The target was the bacterial secondary thiamine-phosphate synthase enzyme.

Target sequence: MKILAVETRDKDQVIDITDTIEQHLRNVQQENGLCTIFVPHTTCAVAAMDLDPGTDLDFLDALRRLLPPIRYRHPHDPAHAPDHILATLIGPSLVVPYARSRLLLGTWQRVVLVELDGPRRRTLHLTCSS

Starting nanobody, numbered sequentially along the chain: EVQLLESGGGLVQAGDSLRLSCAASGRTSSINYMGWFRQAPGKEREFVAAISWSGGSTYYADSVKGRFTISRDNAKNTVYLQMNSLKPEDTAIYYCAALPLIDVEGGDNIGYVAYWGQGTQVTVSS

Predicted structure:
């Protein structure tokens, strides 16, 4: 298992981690398998998405408009309830098959970390299995 | 794309100090760390120091710890490497680097570099 870290820069941020994962795969003895990406956090998420220029900003804007402006019951800080809900909806993990040290992604897919309560120090767990 | 422009290299004597600068421009939103690597003649490029973009966390190779200090100026998107007590062994081309993530378990971070500068020569004579 590999542990990577990032200090995110903004409240909302999309970080392309595709090349970082593939660089790690070059150091993994197993040439083919499944790469599991997990973030042990409640306010950030991982996904495979299109990153044409501006798409990351559109994605964040859409997310922030997705939830209704209602009274949330989150006991620590109700203003942060949308952050947790959005992270849950996207998900804390992604599994991508790989071969020859490359993720088997579609032409337009990038693997991203989605920050929803930054700036913060975030960790990613990378696990490869056959 | 991100462009990194180094400056401040030169020829100095052992024991002297030198300060390197690296200015970042372009699409920096995906860059969460900046740092320095160096390559001596006939050797592989090696990690020197890194600093987080937002928080001021710093990381140093053991060979430079206590002698080099990395710092940054967010208003100018600029990172500095203050190199004190220079030794002939510090002679190398120094490259600015931008990284989205780092290996927190002490692994080699060279492979995680997304953007490289052109390099600046530092020569330390005895």
């Amino acid at each position: 298992m590999k542990i990577l870290a990032v200090e995110t820069r903004d409240k909302d941020q999309v970080i392309d981690i595709t090349d970082t994962i593939e660089q790690h795969l070059r150091n993994v003895q197993q040439e083919n398998g499944l790469c599991t990406i997990f973030v042990p956090h409640t306010t950030c998420a991982v996904a495979a998405m299109d990153l044409d220029p501006g798409t990351d900003l559109d994605f964040l804007d859409a997310l922030r408009r997705l939830l209704p402006p209602i009274r949330y019951r989150h006991p620590h800080d109700p203003a942060h309830a949308p952050d947790h809900i959005l992270a849950t909806l996207i998900g804390p993990s992604l599994v991508v098959p790989y071969a020859r040290s490359r993720l088997l992604l579609g032409t337009w897919q990038r693997v991203v970390l989605v920050e929803l309560d930054g700036p913060r120090r975030r960790t990613l767990h990378l696990t490869c299995s056959s | 794309e991100v462009q990194l422009l180094e400056s401040g290299g030169g020829l100095v004597q052992a024991g002297d100090s030198l300060r390197l600068s690296c200015a970042a421009s372009g699409r920096t939103s995906s860059i969460n760390y900046m740092g320095w690597f160096r390559q001596a003649p006939g050797k592989e490029r090696e990690f020197v120091a890194a600093i987080s973009w937002s928080g001021g966390s710093t990381y140093y190779a053991d060979s430079v710890k206590g002698r080099f200090t990395i710092s940054r100026d967010n208003a100018k998107n600029t990172v500095y490497l203050q190199m004190n007590s220079l030794k002939p062994e510090d002679t190398a081309i120094y490259y600015c680097a931008a990284l989205p993530l780092i290996d927190v378990e002490g692994g080699d971070n060279i492979g995680y570099v997304a953007y490289w500068g052109q390099g600046t020569q530092v020569t330390v004579s005895s």

All structures and effects on binding were computed rather than measured.

## Design 1: P100Q

P100, in the binder's CDR3, only grazed target V6, I15, D16 and T20. Its replacement was predicted to be helpful and was kept. Q100 hydrogen-bonded to target T20 and the D16 backbone, which probably helped because proline cannot donate such bonds. Elsewhere, the binder gained a backbone hydrogen bond from V113 to target Q23 and lost its bonds to target Q13.

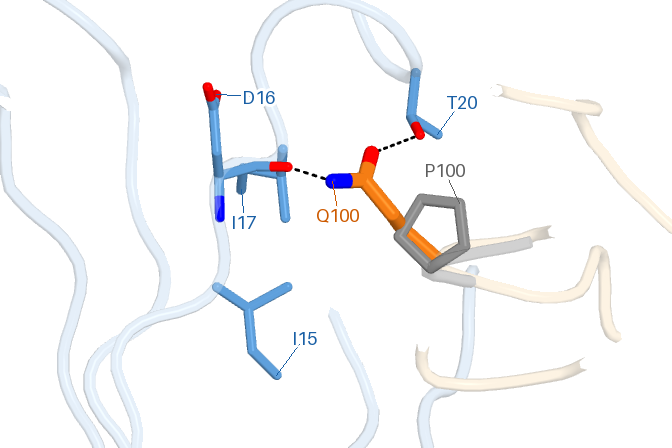
P100Q is shown beside target I15, D16, I17 and T20, with the old side chain gray, the new one orange and target residues blue. Here and below, any dashes link polar atoms that lie close in one sampled model; the description keeps to bonds found in a majority of the models.

## Design 2: T28Q+Y33K

In CDR1, the T28 backbone hydrogen-bonded to target R9, while Y33 lay against target V6 and bonded to the E7 backbone. Predicted affinity decreased sharply relative to Design 1. No reliable complex emerged; losing the aromatic ring may have mattered, but neither replacement was tested alone.

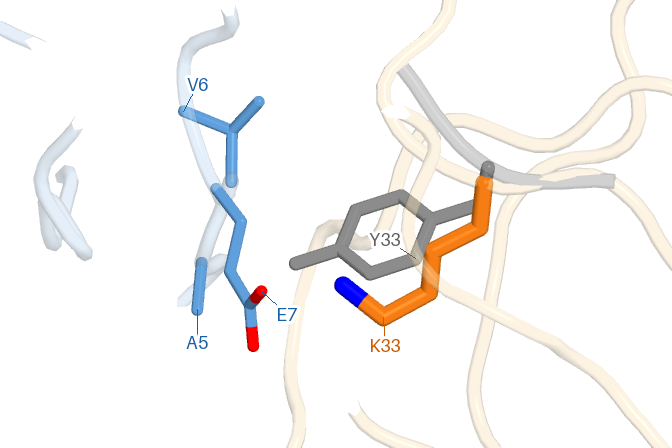
Y33K is overlaid on the earlier pose, near target A5, V6 and E7.

## Design 3: S30E+L101D

S30 in CDR1 brushed target R9, and L101 in CDR3 nestled among target L4, A5, I17 and T20. The pair was computed to be strongly unfavorable and was dropped. The binder could not be placed with confidence, plausibly because a carboxylate was costly to bury in that largely nonpolar patch.

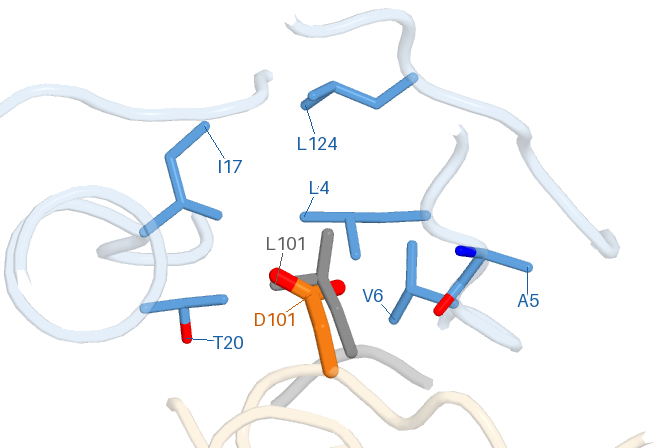
L101D is overlaid on the earlier pose, among target L4, A5, V6, I17, T20 and L124.

## Design 4: I31V+Y112L

The I31 backbone in CDR1 hydrogen-bonded to target R9; Y112 in CDR3 contacted target T20 and Q23 and bonded to H24. These replacements were predicted to be very harmful, leaving Design 1 the best design so far. Both shortened a side chain, but the pose was too uncertain to reveal a cause.

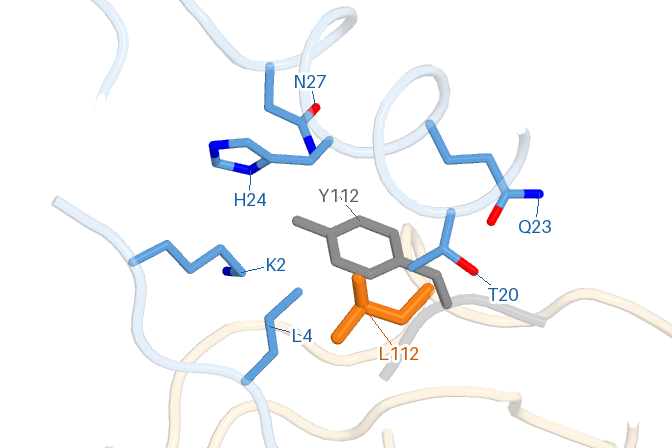
Y112L is shown near target T20, Q23 and H24.

## Design 5: Y33F+S54H

Binder Y33 engaged target V6 and the E7 backbone, whereas S54 in CDR2 scarcely reached E7. Predicted affinity decreased, and neither replacement was kept. F33 rested on target A5 and V6 without the backbone hydrogen bond, and H54 bonded to target R9. Losing the tyrosine hydroxyl may have outweighed the new contacts.

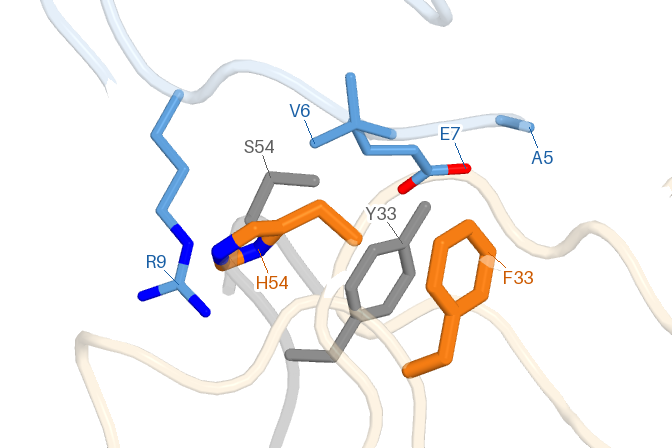
Y33F+S54H is shown with target A5, V6, E7 and R9.

## Design 6: S30F+S52T

Binder S30 lightly touched target R9, and S52 in CDR2 hydrogen-bonded to target E7. Against Design 1, the combination was computed to be unfavorable. With no dependable pose, contacts could not explain the result.

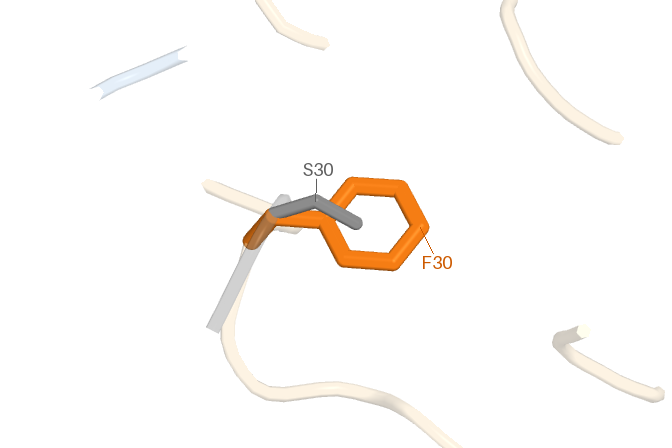
S30F is shown with no target residue close enough to draw.

## Design 7: N32R+S57N

N32 in CDR1 leaned on target V6, and S57 in CDR2 hydrogen-bonded to target E7. A large decrease in predicted affinity followed, so Design 1 was retained. The binding geometry was unresolved. An arginine near target R9 might have been repelled, or asparagine might have disturbed the bond to E7.

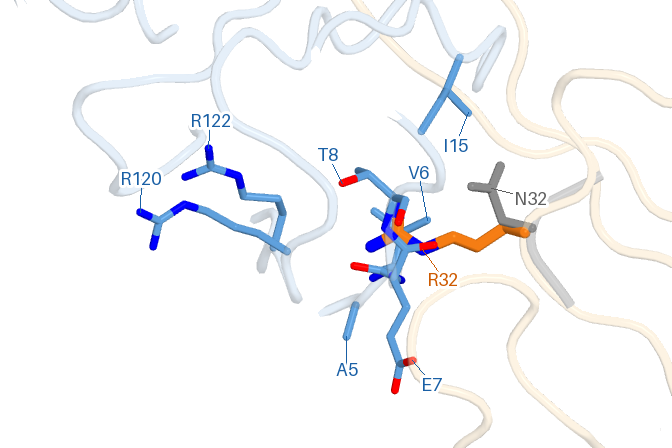
N32R is overlaid on the earlier pose, near target V6, E7, T8 and I15.

## Design 8: G55L+Y112L

G55 in CDR2 had no consistent contact, while binder Y112 touched target T20, Q23 and H24. Predicted affinity increased, making this the best design so far. L55 packed against target E7 and R120, L112 met target D19 and Q23, and binder S54 gained hydrogen bonds to the target's E7 and T8 backbone. Because Y112L also appeared in the unfavorable Design 4, the added CDR2 packing seemed the likelier benefit, although G55L was never isolated.

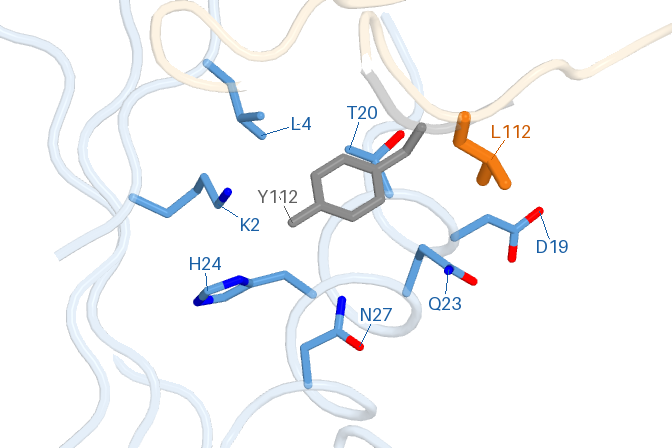
Y112L is shown near target D19, T20, Q23 and H24.

## Design 9: S54A

Binder S54 now hydrogen-bonded to the target backbone at E7 and T8. Alanine was predicted to be harmful and was not adopted. It only skimmed target T8, R9 and P119, and a bond between binder Y59 and target R121 also disappeared. This single replacement suggested that the serine hydroxyl helped anchor CDR2.

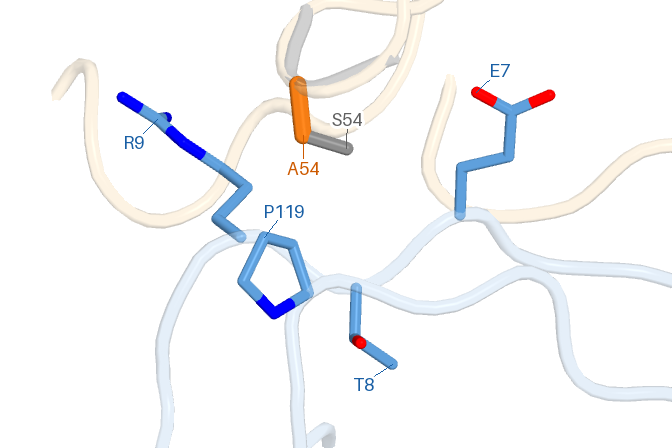
S54A is shown with target E7, T8, R9 and P119.

## Design 10: D103G

D103 in CDR3 formed a salt bridge with target K2. Glycine was computed to be highly unfavorable compared with Design 8. It made only faint contact with target K2, I3 and L4. Loss of the charge pair was the likely cause, perhaps compounded by a more flexible loop.

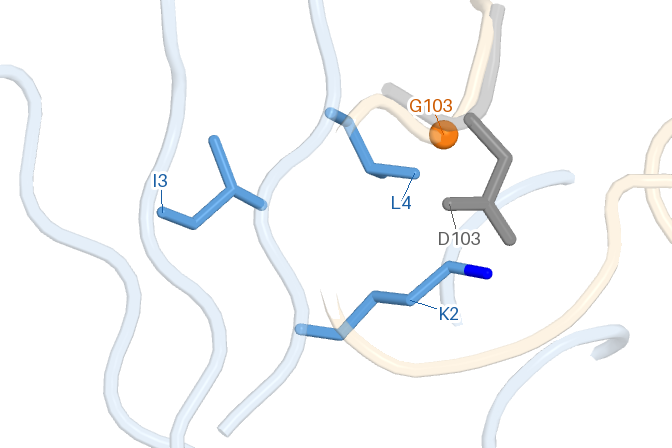
D103G is shown beside target K2, I3 and L4.

## Design 11: N32F+V104E

Binder N32 contacted target V6 and R9; V104 in CDR3 lay along target I3, L4 and A5, pairing its backbone with that of I3. Together the replacements were predicted to be helpful, and both were carried forward. F32 spread across target V6, R9, Q13 and I15. E104 lost the backbone pairing and approached the like-charged target E7, but formed a salt bridge with target R121. Broader aromatic packing, the new charge pair or both could have produced the gain.

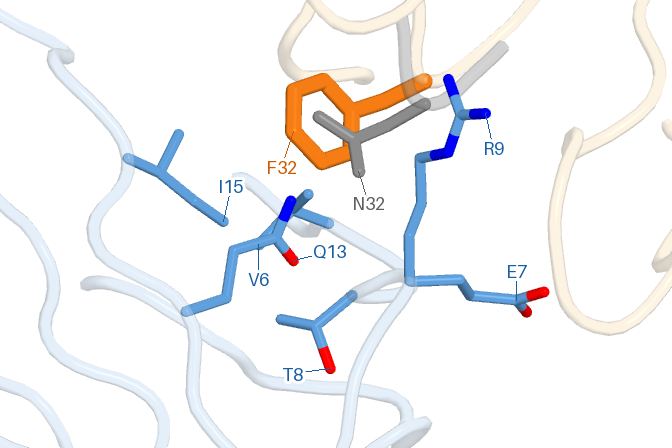
N32F is shown among target V6, R9, Q13 and I15.

## Design 12: S30N+S54A

Binder S30 lacked a stable partner, while S54 bonded to the target's E7 and T8 backbone and touched R9. Relative to Design 11, predicted affinity decreased. N30 barely reached target D16, and A54 kept only the packing against target R9, again pointing to the missing hydroxyl.

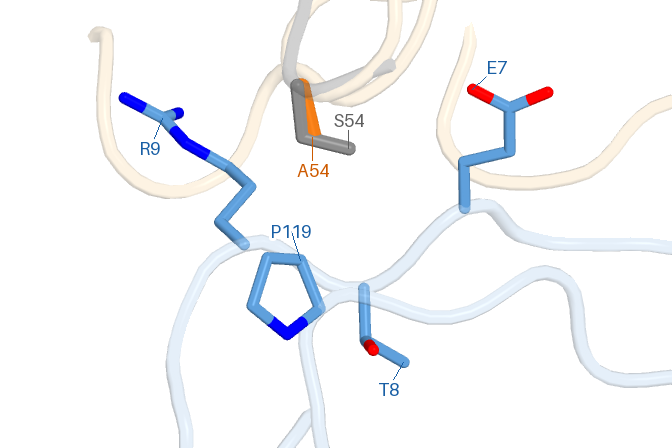
S54A is shown beside target E7, T8, R9 and P119.

## Design 13: I110E

I110 in CDR3 made no persistent contact with the target. Glutamate was predicted to be harmless but offered no clear gain, so Design 11 remained the best design so far. E110 likewise found no partner, suggesting that this side chain lay outside the interface.

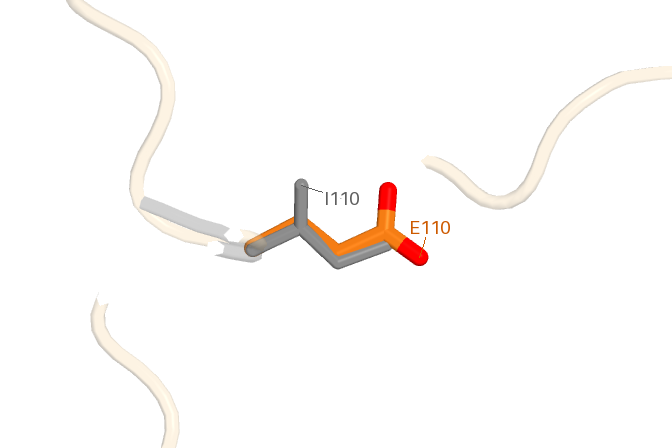
I110E is shown with no target residue near enough to draw.

## Design 14: S54A+A114L

Binder S54 held the target's E7 and T8 backbone, whereas A114 in CDR3 had no regular contact. The pair was computed to be unfavorable and was discarded. A54 touched target E7 and R9, and L114 reached target D19, but binder L55 lost contact with target P119 and R120. The new packing apparently did not compensate for a loosened CDR2.

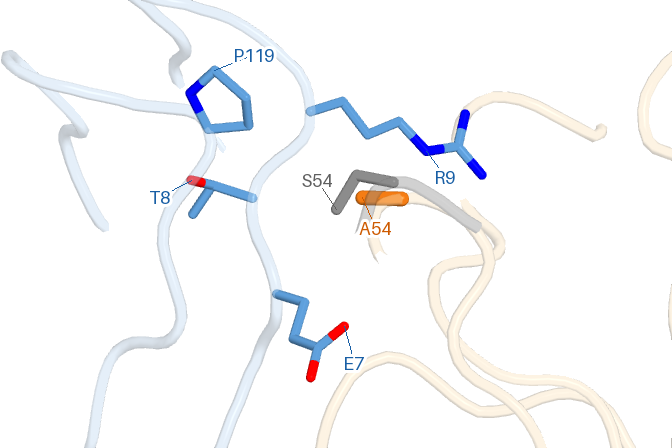
S54A is shown near target E7, T8, R9 and P119.

## Design 15: F32L+Y59N

Binder F32 covered target V6, R9, Q13 and I15, and Y59 in CDR2 grazed target E7. Predicted affinity decreased from that of Design 11. L32 no longer reached target Q13, N59 made no lasting contact, and binder Q100 lost its packing against target I15 and I17. Leucine may have filled the site less fully than phenylalanine, though Y59N could also have contributed.

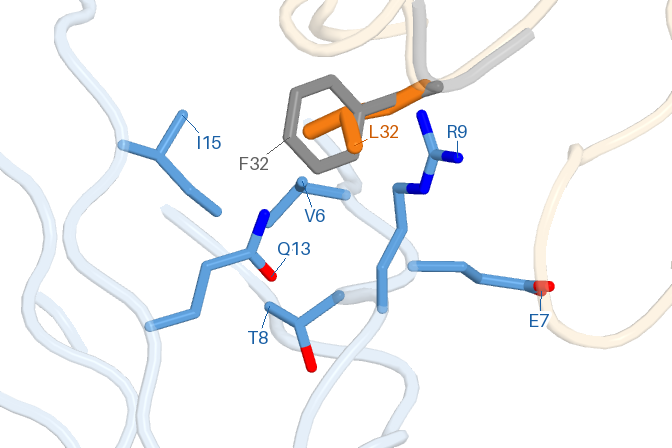
F32L is shown among target V6, R9, Q13 and I15.

## Final design

Design 11 was the best overall. It carried N32F+G55L+P100Q+V104E+Y112L, with a confidently modelled interface and a large increase in predicted affinity over the start.

Final sequence: EVQLLESGGGLVQAGDSLRLSCAASGRTSSIFYMGWFRQAPGKEREFVAAISWSLGSTYYADSVKGRFTISRDNAKNTVYLQMNSLKPEDTAIYYCAALQLIDEEGGDNIGLVAYWGQGTQVTVSS

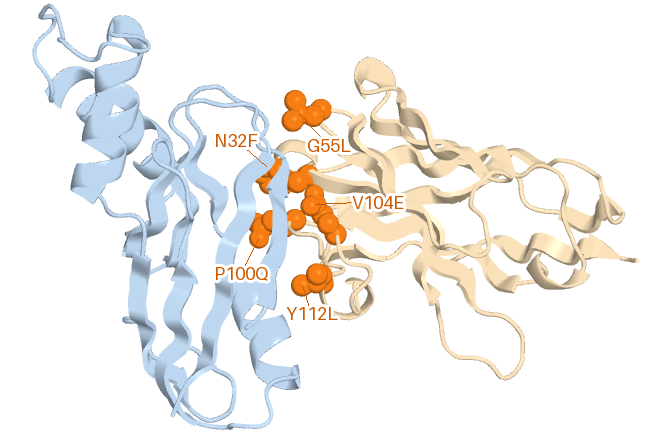
The final complex is shown with the target pale blue, the binder pale orange and the side chains that differ from the start as orange spheres.

## What the predictions favored

The predictions favored a binder that followed the target from K2 to R9, combining backbone hydrogen bonds, nonpolar packing and complementary charges. Single replacements gave the clearest evidence: an acidic side chain at binder position 103 for target K2, a small hydroxyl at 54 for the target's E7 and T8 backbone, and an amide at 100 for target D16 and T20.

Paired replacements gave less direct support for an aromatic ring at binder position 32, tyrosine at 33, serines at 52 and 57 beside target E7, leucines at 55 and 101, and glutamate at 104 facing target R121. In the final model, the CDR1 backbone also held target R9, and the backbone of binder I102 paired with target A5.

The predictions argued against removing the binder's D103 charge or S54 hydroxyl and, more tentatively, against placing charges at positions 32, 33 or 101, which covered the nonpolar surface around target V6. A new charge was tolerated at binder position 110, which did not engage the target.